Client: How does the starting nanobody sit on the PH domain of Caenorhabditis elegans syntrophin-1?

Target: QVRHMGWIAEQVSENGISMWKPKFMTLTNSEILFYEAVPQLKAEWAEPRLVRPLVATRVVQTSSRTAPVIKGLTDVISFRMRTGTQQGVRTHTIRVETHAELARWVRAVVIGGY

Nanobody: QVQLQESGGGLVQAGGSLRLSCAASGTLYPLNKFGWYRQAPGKEREFVAAITRAGDTNYADSVKGRFTISRDNAKNTVYLQMNSLKPEDTAVYYCAVYNMYIEDDDDGIYWGQGTQVTVSS

Folding the sequences together gives this model.
Amino acid sequence: QVRHMGWIAEQVSENGISMWKPKFMTLTNSEILFYEAVPQLKAEWAEPRLVRPLVATRVVQTSSRTAPVIKGLTDVISFRMRTGTQQGVRTHTIRVETHAELARWVRAVVIGGY
Amino acid sequence: QVQLQESGGGLVQAGGSLRLSCAASGTLYPLNKFGWYRQAPGKEREFVAAITRAGDTNYADSVKGRFTISRDNAKNTVYLQMNSLKPEDTAVYYCAVYNMYIEDDDDGIYWGQGTQVTVSS
Repeated sequence: QVRHMGWIAEQVSENGISMWKPKFMTLTNSEILFYEAVPQLKAEWAEPRLVRPLVATRVVQTSSRTAPVIKGLTDVISFRMRTGTQQGVRTHTIRVETHAELARWVRAVVIGGY
Repeated sequence: QVQLQESGGGLVQAGGSLRLSCAASGTLYPLNKFGWYRQAPGKEREFVAAITRAGDTNYADSVKGRFTISRDNAKNTVYLQMNSLKPEDTAVYYCAVYNMYIEDDDDGIYWGQGTQVTVSS
């Protein structure tokens, strides 16, 4: 039922300040689920911090750049996705560890969103 | 704050082997990358190897096939196994960690104090 899961960093805004927060993200056949930690108990899996419908979700941007400080260590690999909600469109900006992980997330969202 | 402590440096004959360790203490977020860098006298610090939390590795061409980076996530420790050492590998070796959840990308990098590796001919 789970198509892909893993740790990601999500860009969030708190009090007008943009920051990156760790989230454990899970993609099922129908939903995108965000947790603040890896669930350990069945009840914890049932209580995500945030749920988004996959069918209304599209990847809208991918990017990769080398940060100027250190090559090989500080590559910034990200994607943005948009999802529809009752309150309108929400955008999620996400960083991942590797290009391979980026490809896995993008594939999972694109295939599932059809 | 993250603090890094390298160990394992020393003097070794060409063709020999050495294993470096780097233990991290402090707050590491779930997304982080460790790397090894080196600096020979009079030269710029250069990349040696890096490893993601998931275990994906990357190496400088000059060390591919001779050096192996690994990590123990439970101990927050990264290792560099250096085989077939050459005099040109002589340098101070630095451990670094990029802690990707830090608000500013440049502020997310922490460095160790370095450990000397000397390879005699």

Consultant: All structures and binding outcomes here are computational predictions, not experimental measurements. Numbering runs sequentially along each chain. Binder P30 and L31 in CDR1 cover target W7, while Y101 in CDR3 lies against target A9, K21 and P22. Binder Y37, Y98, I109 and W111 meet the target loop from I70 to T74, and binder K33 and R53 hydrogen-bond to target E97.

Client: What do A96T and Y98F do? In CDR3, A96 grazes target L73, and Y98 rests on target L73 and T74.

Consultant: The design ranks lower than its parent, the best design so far, and has no reliable pose. Either the lost hydroxyl or the bulkier threonine could be responsible.

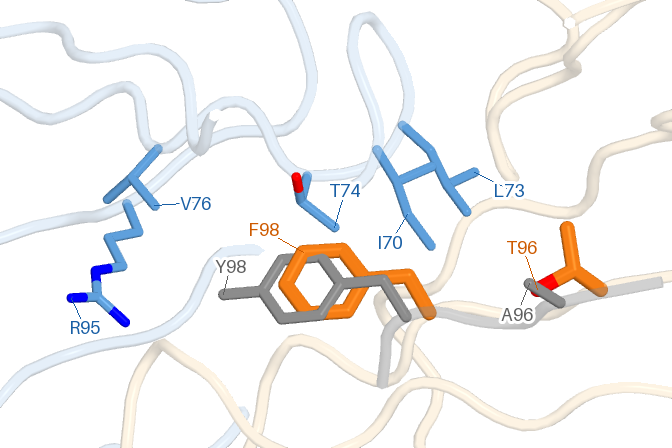
Y98F and A96T near target L73 and T74, with old side chains gray, new ones orange and target residues blue. The close-ups each come from a single predicted structure, whose polar contacts are dashed; the description keeps to bonds found in a majority of the models.

Client: And Y98D, Y101L and D105E? Besides the tyrosines' packing, Y101 hydrogen-bonds to the target I8 backbone, and D105 forms a salt bridge with target R65.

Consultant: Predicted affinity is lower, and the placement is uncertain. Removing two aromatic rings plausibly costs packing.

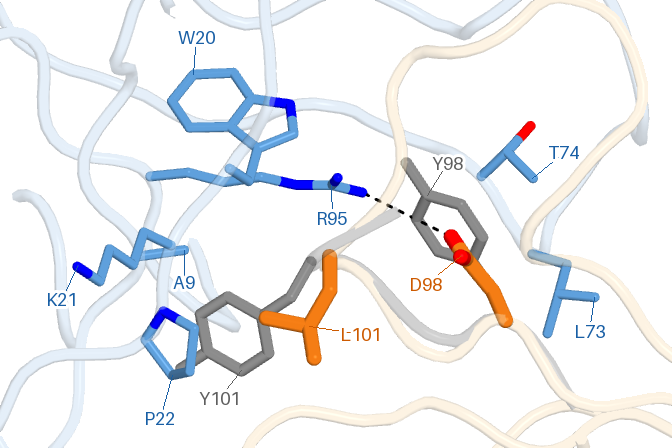
Y101L and Y98D with target A9, P22 and L73.

Client: What about M100L and I109F in CDR3? M100 skims target R95 and V96; I109 contacts target I70 and T74.

Consultant: The pair is predicted to strengthen binding and becomes the parent. L100 meets target E97 and makes a backbone hydrogen bond to target R95. F109 adds target V69 and L73, and binder K33 gains a bond to the target D75 backbone. Fuller hydrophobic packing may help, though neither substitution is isolated.

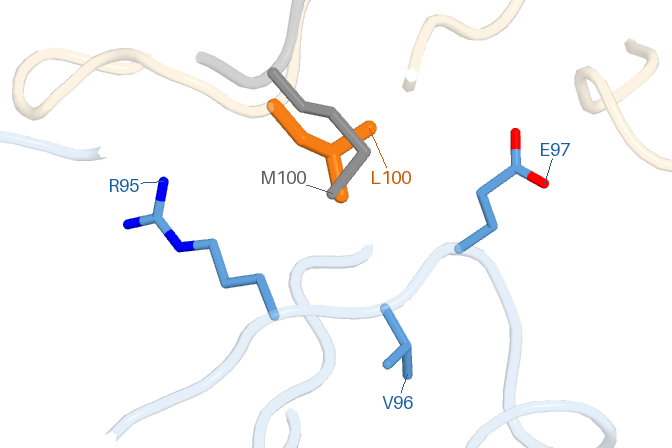
M100L beside target R95, V96 and E97.

Client: How about G35A, E103I and D106S? G35 brushes target L73, E103 packs and hydrogen-bonds with target W20, and D106 touches target V69.

Consultant: They are strongly disfavored by the calculation, with no dependable pose. Isoleucine cannot make the side-chain bond, and alanine may crowd the target loop.

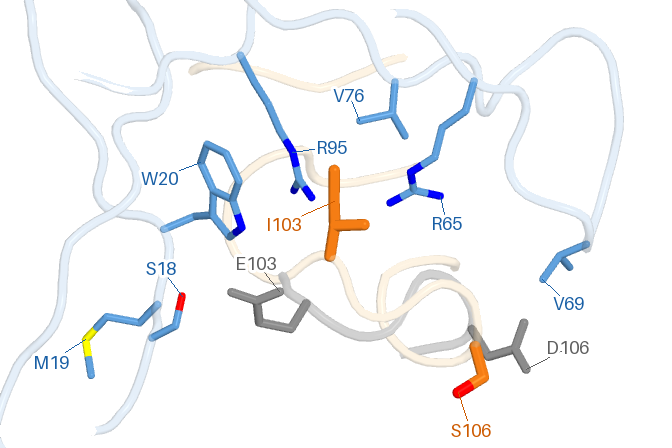
E103I and D106S laid onto the parent's pose, near target W20 and V69.

Client: Suppose we take D56T, Y101G and E103W? D56 in CDR2 touches target T98, while Y101 and E103 both lean on target W20.

Consultant: That ranks far lower, and no convincing arrangement emerges. Glycine probably vacates the broad patch that the tyrosine covers.

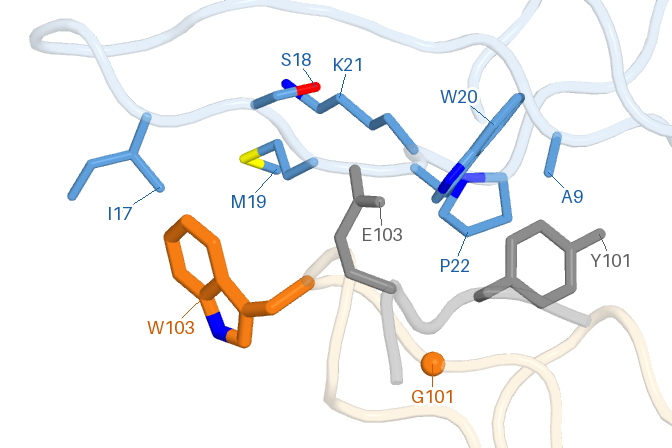
Y101G and E103W with target A9, W20 and P22.

Client: And R53K, D56G and F109L? R53's backbone bonds to target E97, D56 meets target T98, and F109 spans target V69, I70, L73 and T74.

Consultant: These are predicted to weaken binding. K53 keeps the backbone bond, but G56 has no lasting contact, L109 reaches only target I70 and L73, and binder D106 leaves target V69. The thinner coverage may contribute.

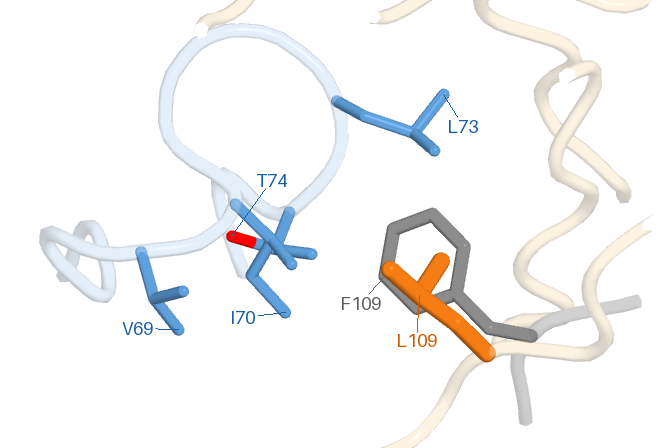
F109L beside target I70 and L73.

Client: What happens with L31S, N32D and Y101F? L31 sits on target W7, I8 and E97, N32 grazes target E97, and Y101 bonds to target I8.

Consultant: Predicted affinity is much lower, with the pose unresolved. Each is suspect: serine gives up hydrophobic surface, aspartate puts a negative charge near a glutamate, and phenylalanine lacks the hydrogen-bonding hydroxyl.

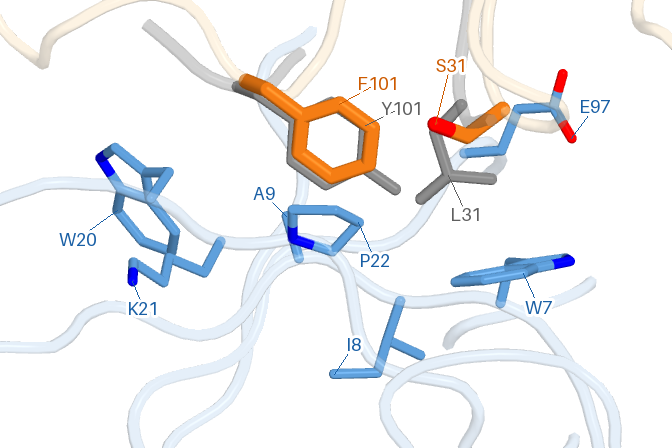
Y101F and L31S with target W7, I8 and P22.

Client: And P30M with G35W in CDR1? P30 nestles against target W7 and P22; G35 just reaches target L73.

Consultant: The calculation disfavors them heavily and finds no trustworthy pose. Proline may hold the loop in shape, and tryptophan may not fit where glycine does.

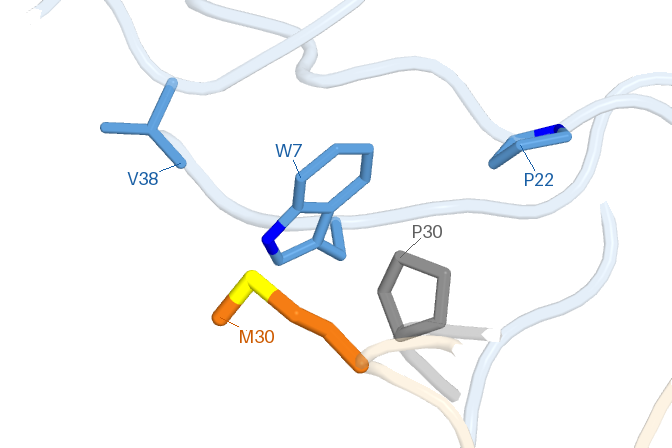
P30M laid onto the parent's pose, near target W7 and P22.

Client: How do N32Y, Y98H and L100M fare? N32 and L100 touch target E97, the former only faintly, and Y98 covers target L73 and T74.

Consultant: The design ranks far lower and cannot be placed with confidence. Methionine merely restores the starting residue, so the other two seem likelier causes.

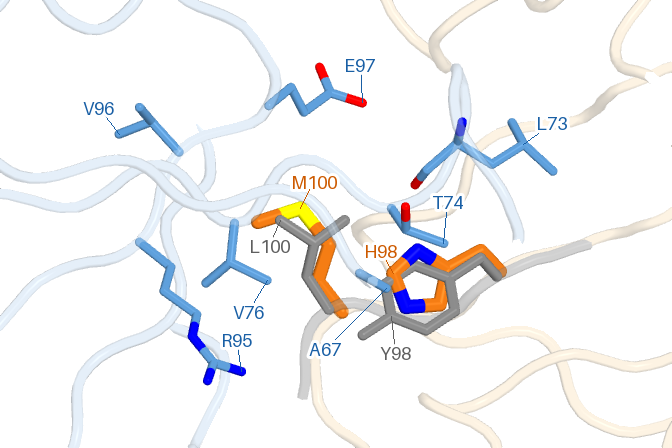
L100M and Y98H with target L73, T74 and R95.

Client: What of K33R, D56S and F109V? K33 contacts target L73 and bonds to the target D75 and E97 backbones. D56 touches target T98, and F109 lies along the target loop.

Consultant: Predicted affinity is higher, making this the parent. R33 bonds to the target backbone at L73, D75 and E97, which suits arginine's multiple donors. That may outweigh the losses: S56 has no steady contact, V109 keeps only target I70 and L73, and the bonds to target W20 and R65 from binder E103 and D105 disappear. Leucine at 109 makes those same two contacts in a lower-ranking design, so reduced coverage there does not settle the outcome alone.

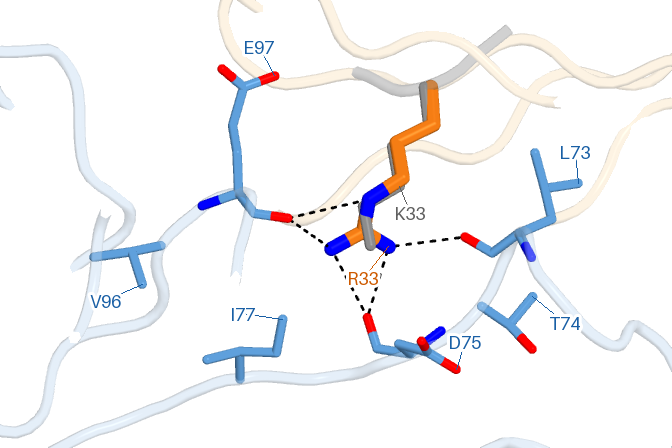
K33R with target L73, D75 and E97.

Client: And N32F, E103D and D106V? N32 brushes target E97, E103 now only skims target S18 to W20, and D106 has no steady partner.

Consultant: They are predicted to weaken binding. F32 settles on target W7, I8 and E97, exactly the contacts binder L31 loses, so the ring seems to displace its neighbor. V106 reaches target V69, and D103 stays peripheral.

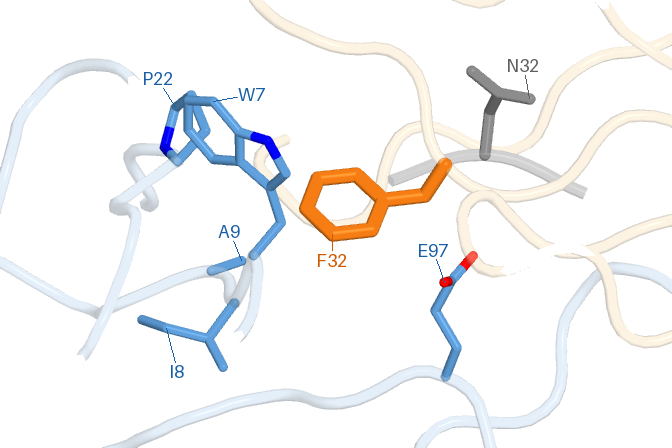
N32F beside target W7, I8 and E97.

Client: What if N32F and E103D come with Y98R, replacing the ring on target L73 and T74?

Consultant: That ranks far lower than the parent. Binder L31 again loses its contacts. R98 bonds to the target L73 and T74 backbones but packs only on L73, suggesting that polar bonds are a poor trade for the ring.

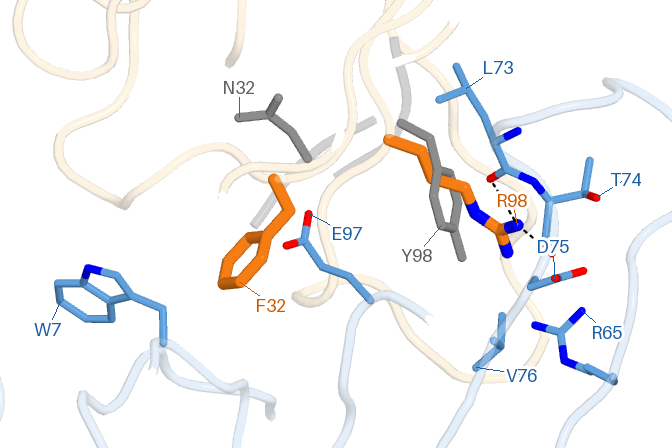
Y98R and N32F with target W7, L73 and T74.

Client: How about L100F, E103R and D107L? L100 engages target R95 and E97, while E103 and D107 graze target W20 and T74 respectively.

Consultant: The combination is disfavored by the calculation. F100 loses the backbone bond to target R95, and binder Y101 stops packing on target I8, perhaps because the larger ring shifts CDR3. R103 makes little contact. L107 reaches target V69, and binder I102 and D104 bond to target W20, evidently without compensating.

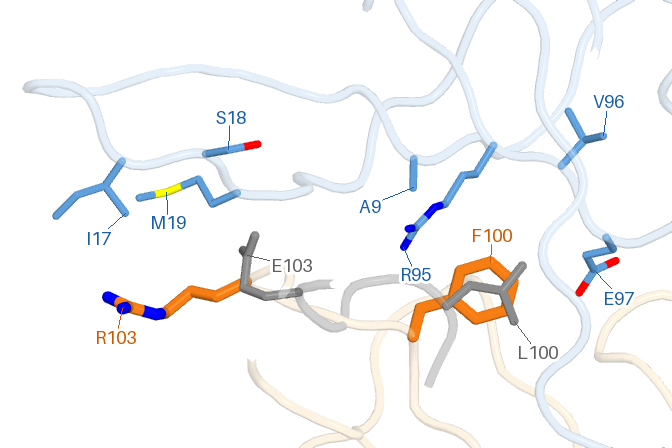
L100F and E103R with target S18, R95 and V96.

Client: And A54G, V97Y and E103D? All three old residues make only glancing contact, with target E97, L73 and W20 respectively.

Consultant: This design ranks higher and becomes the parent. G54 makes a backbone hydrogen bond to target E97, possibly because glycine lets CDR2 turn closer. Y97 has no steady target contact and D103 remains marginal, so the contacts do not explain any share they have.

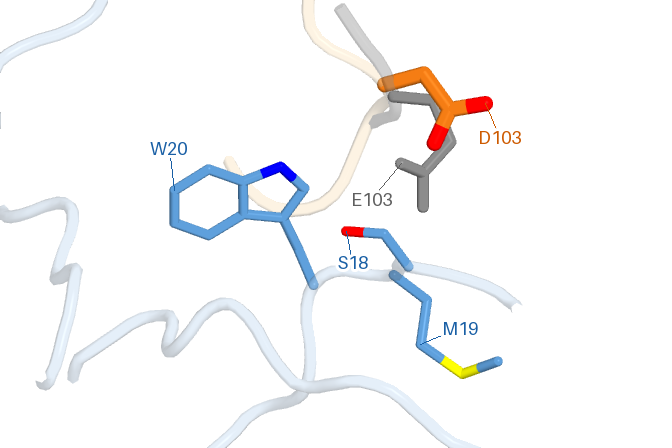
E103D near target S18, M19 and W20.

Client: What do R33Y, N58Q and Y98N do? R33 makes its three bonds to the target backbone, N58 in CDR2 brushes target G72, and Y98 covers target L73 and T74.

Consultant: Predicted affinity drops sharply, and the pose is unreliable. Tyrosine cannot reproduce arginine's bonding pattern, and asparagine offers much less surface than a ring, so the hold on the target loop probably suffers twice.

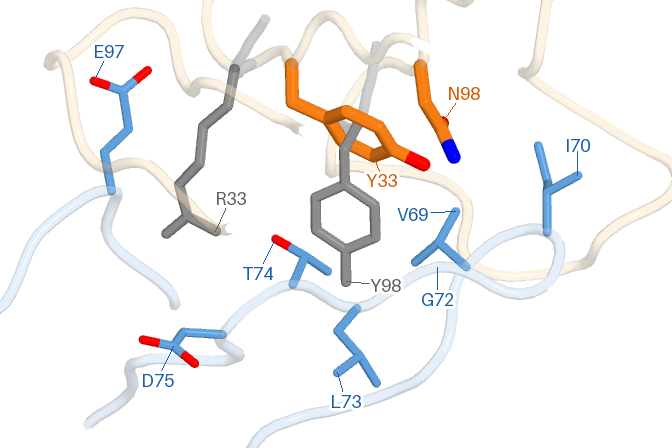
R33Y and Y98N with target L73, D75 and E97.

Client: And N58T with L100T? N58 grazes target G72; L100 packs on target V96 and bonds through its backbone to target R95.

Consultant: They are predicted to weaken binding greatly. T100 keeps the bond but packs on target R95 instead of V96. T58 has no stable contact, and binder F47 leaves target K71. Leucine's hydrophobic reach may matter, though these modest shifts hardly explain so large a drop.

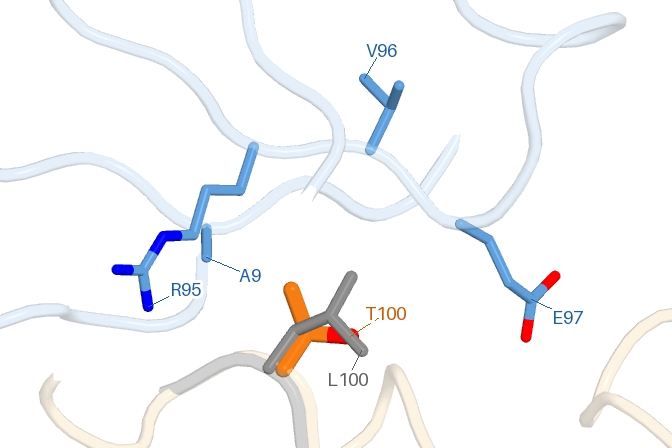
L100T beside target R95 and V96.

Client: Which design is best overall, and what does this target want?

Consultant: The best carries K33R, A54G, D56S, V97Y, M100L, E103D and I109V. It ranks far higher than the start, with a confidently predicted interface.

Its sequence is: QVQLQESGGGLVQAGGSLRLSCAASGTLYPLNRFGWYRQAPGKEREFVAAITRGGSTNYADSVKGRFTISRDNAKNTVYLQMNSLKPEDTAVYYCAYYNLYIDDDDDGVYWGQGTQVTVSS

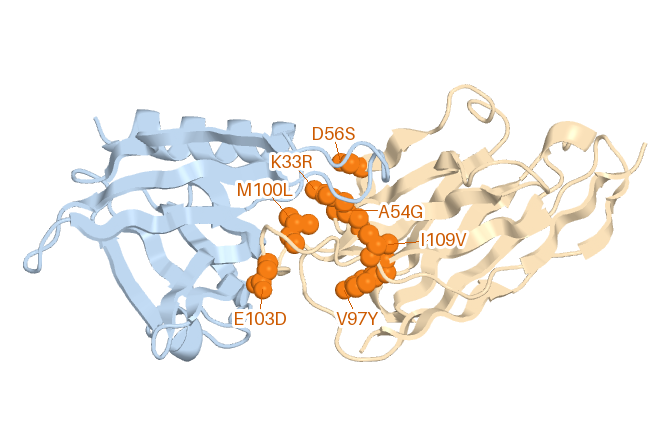
The whole final complex, target pale blue and binder pale orange, with side chains that differ from the start as orange spheres.

The predictions favor hydrophobic cover on two patches. Binder P30, L31 and Y101 cover the one around target W7, I8 and P22. Binder Y37, Y98 and a nonpolar residue at 109 cover the loop around target I70 and L73. Hydrogen bonds complete the hold: binder R33 to the target L73, D75 and E97 backbones, Y101 to target I8, and the backbones at binder 53, 54, 100 and 102 to target E97 or R95. Binder D104 adds a salt bridge to target R95. Leucine is preferred at binder 100, and glycine suits 54.

The calculations argue against replacing binder Y98 or Y101, enlarging G35, or putting a ring at 32. Because substitutions always come in groups here, each of these preferences is an inference.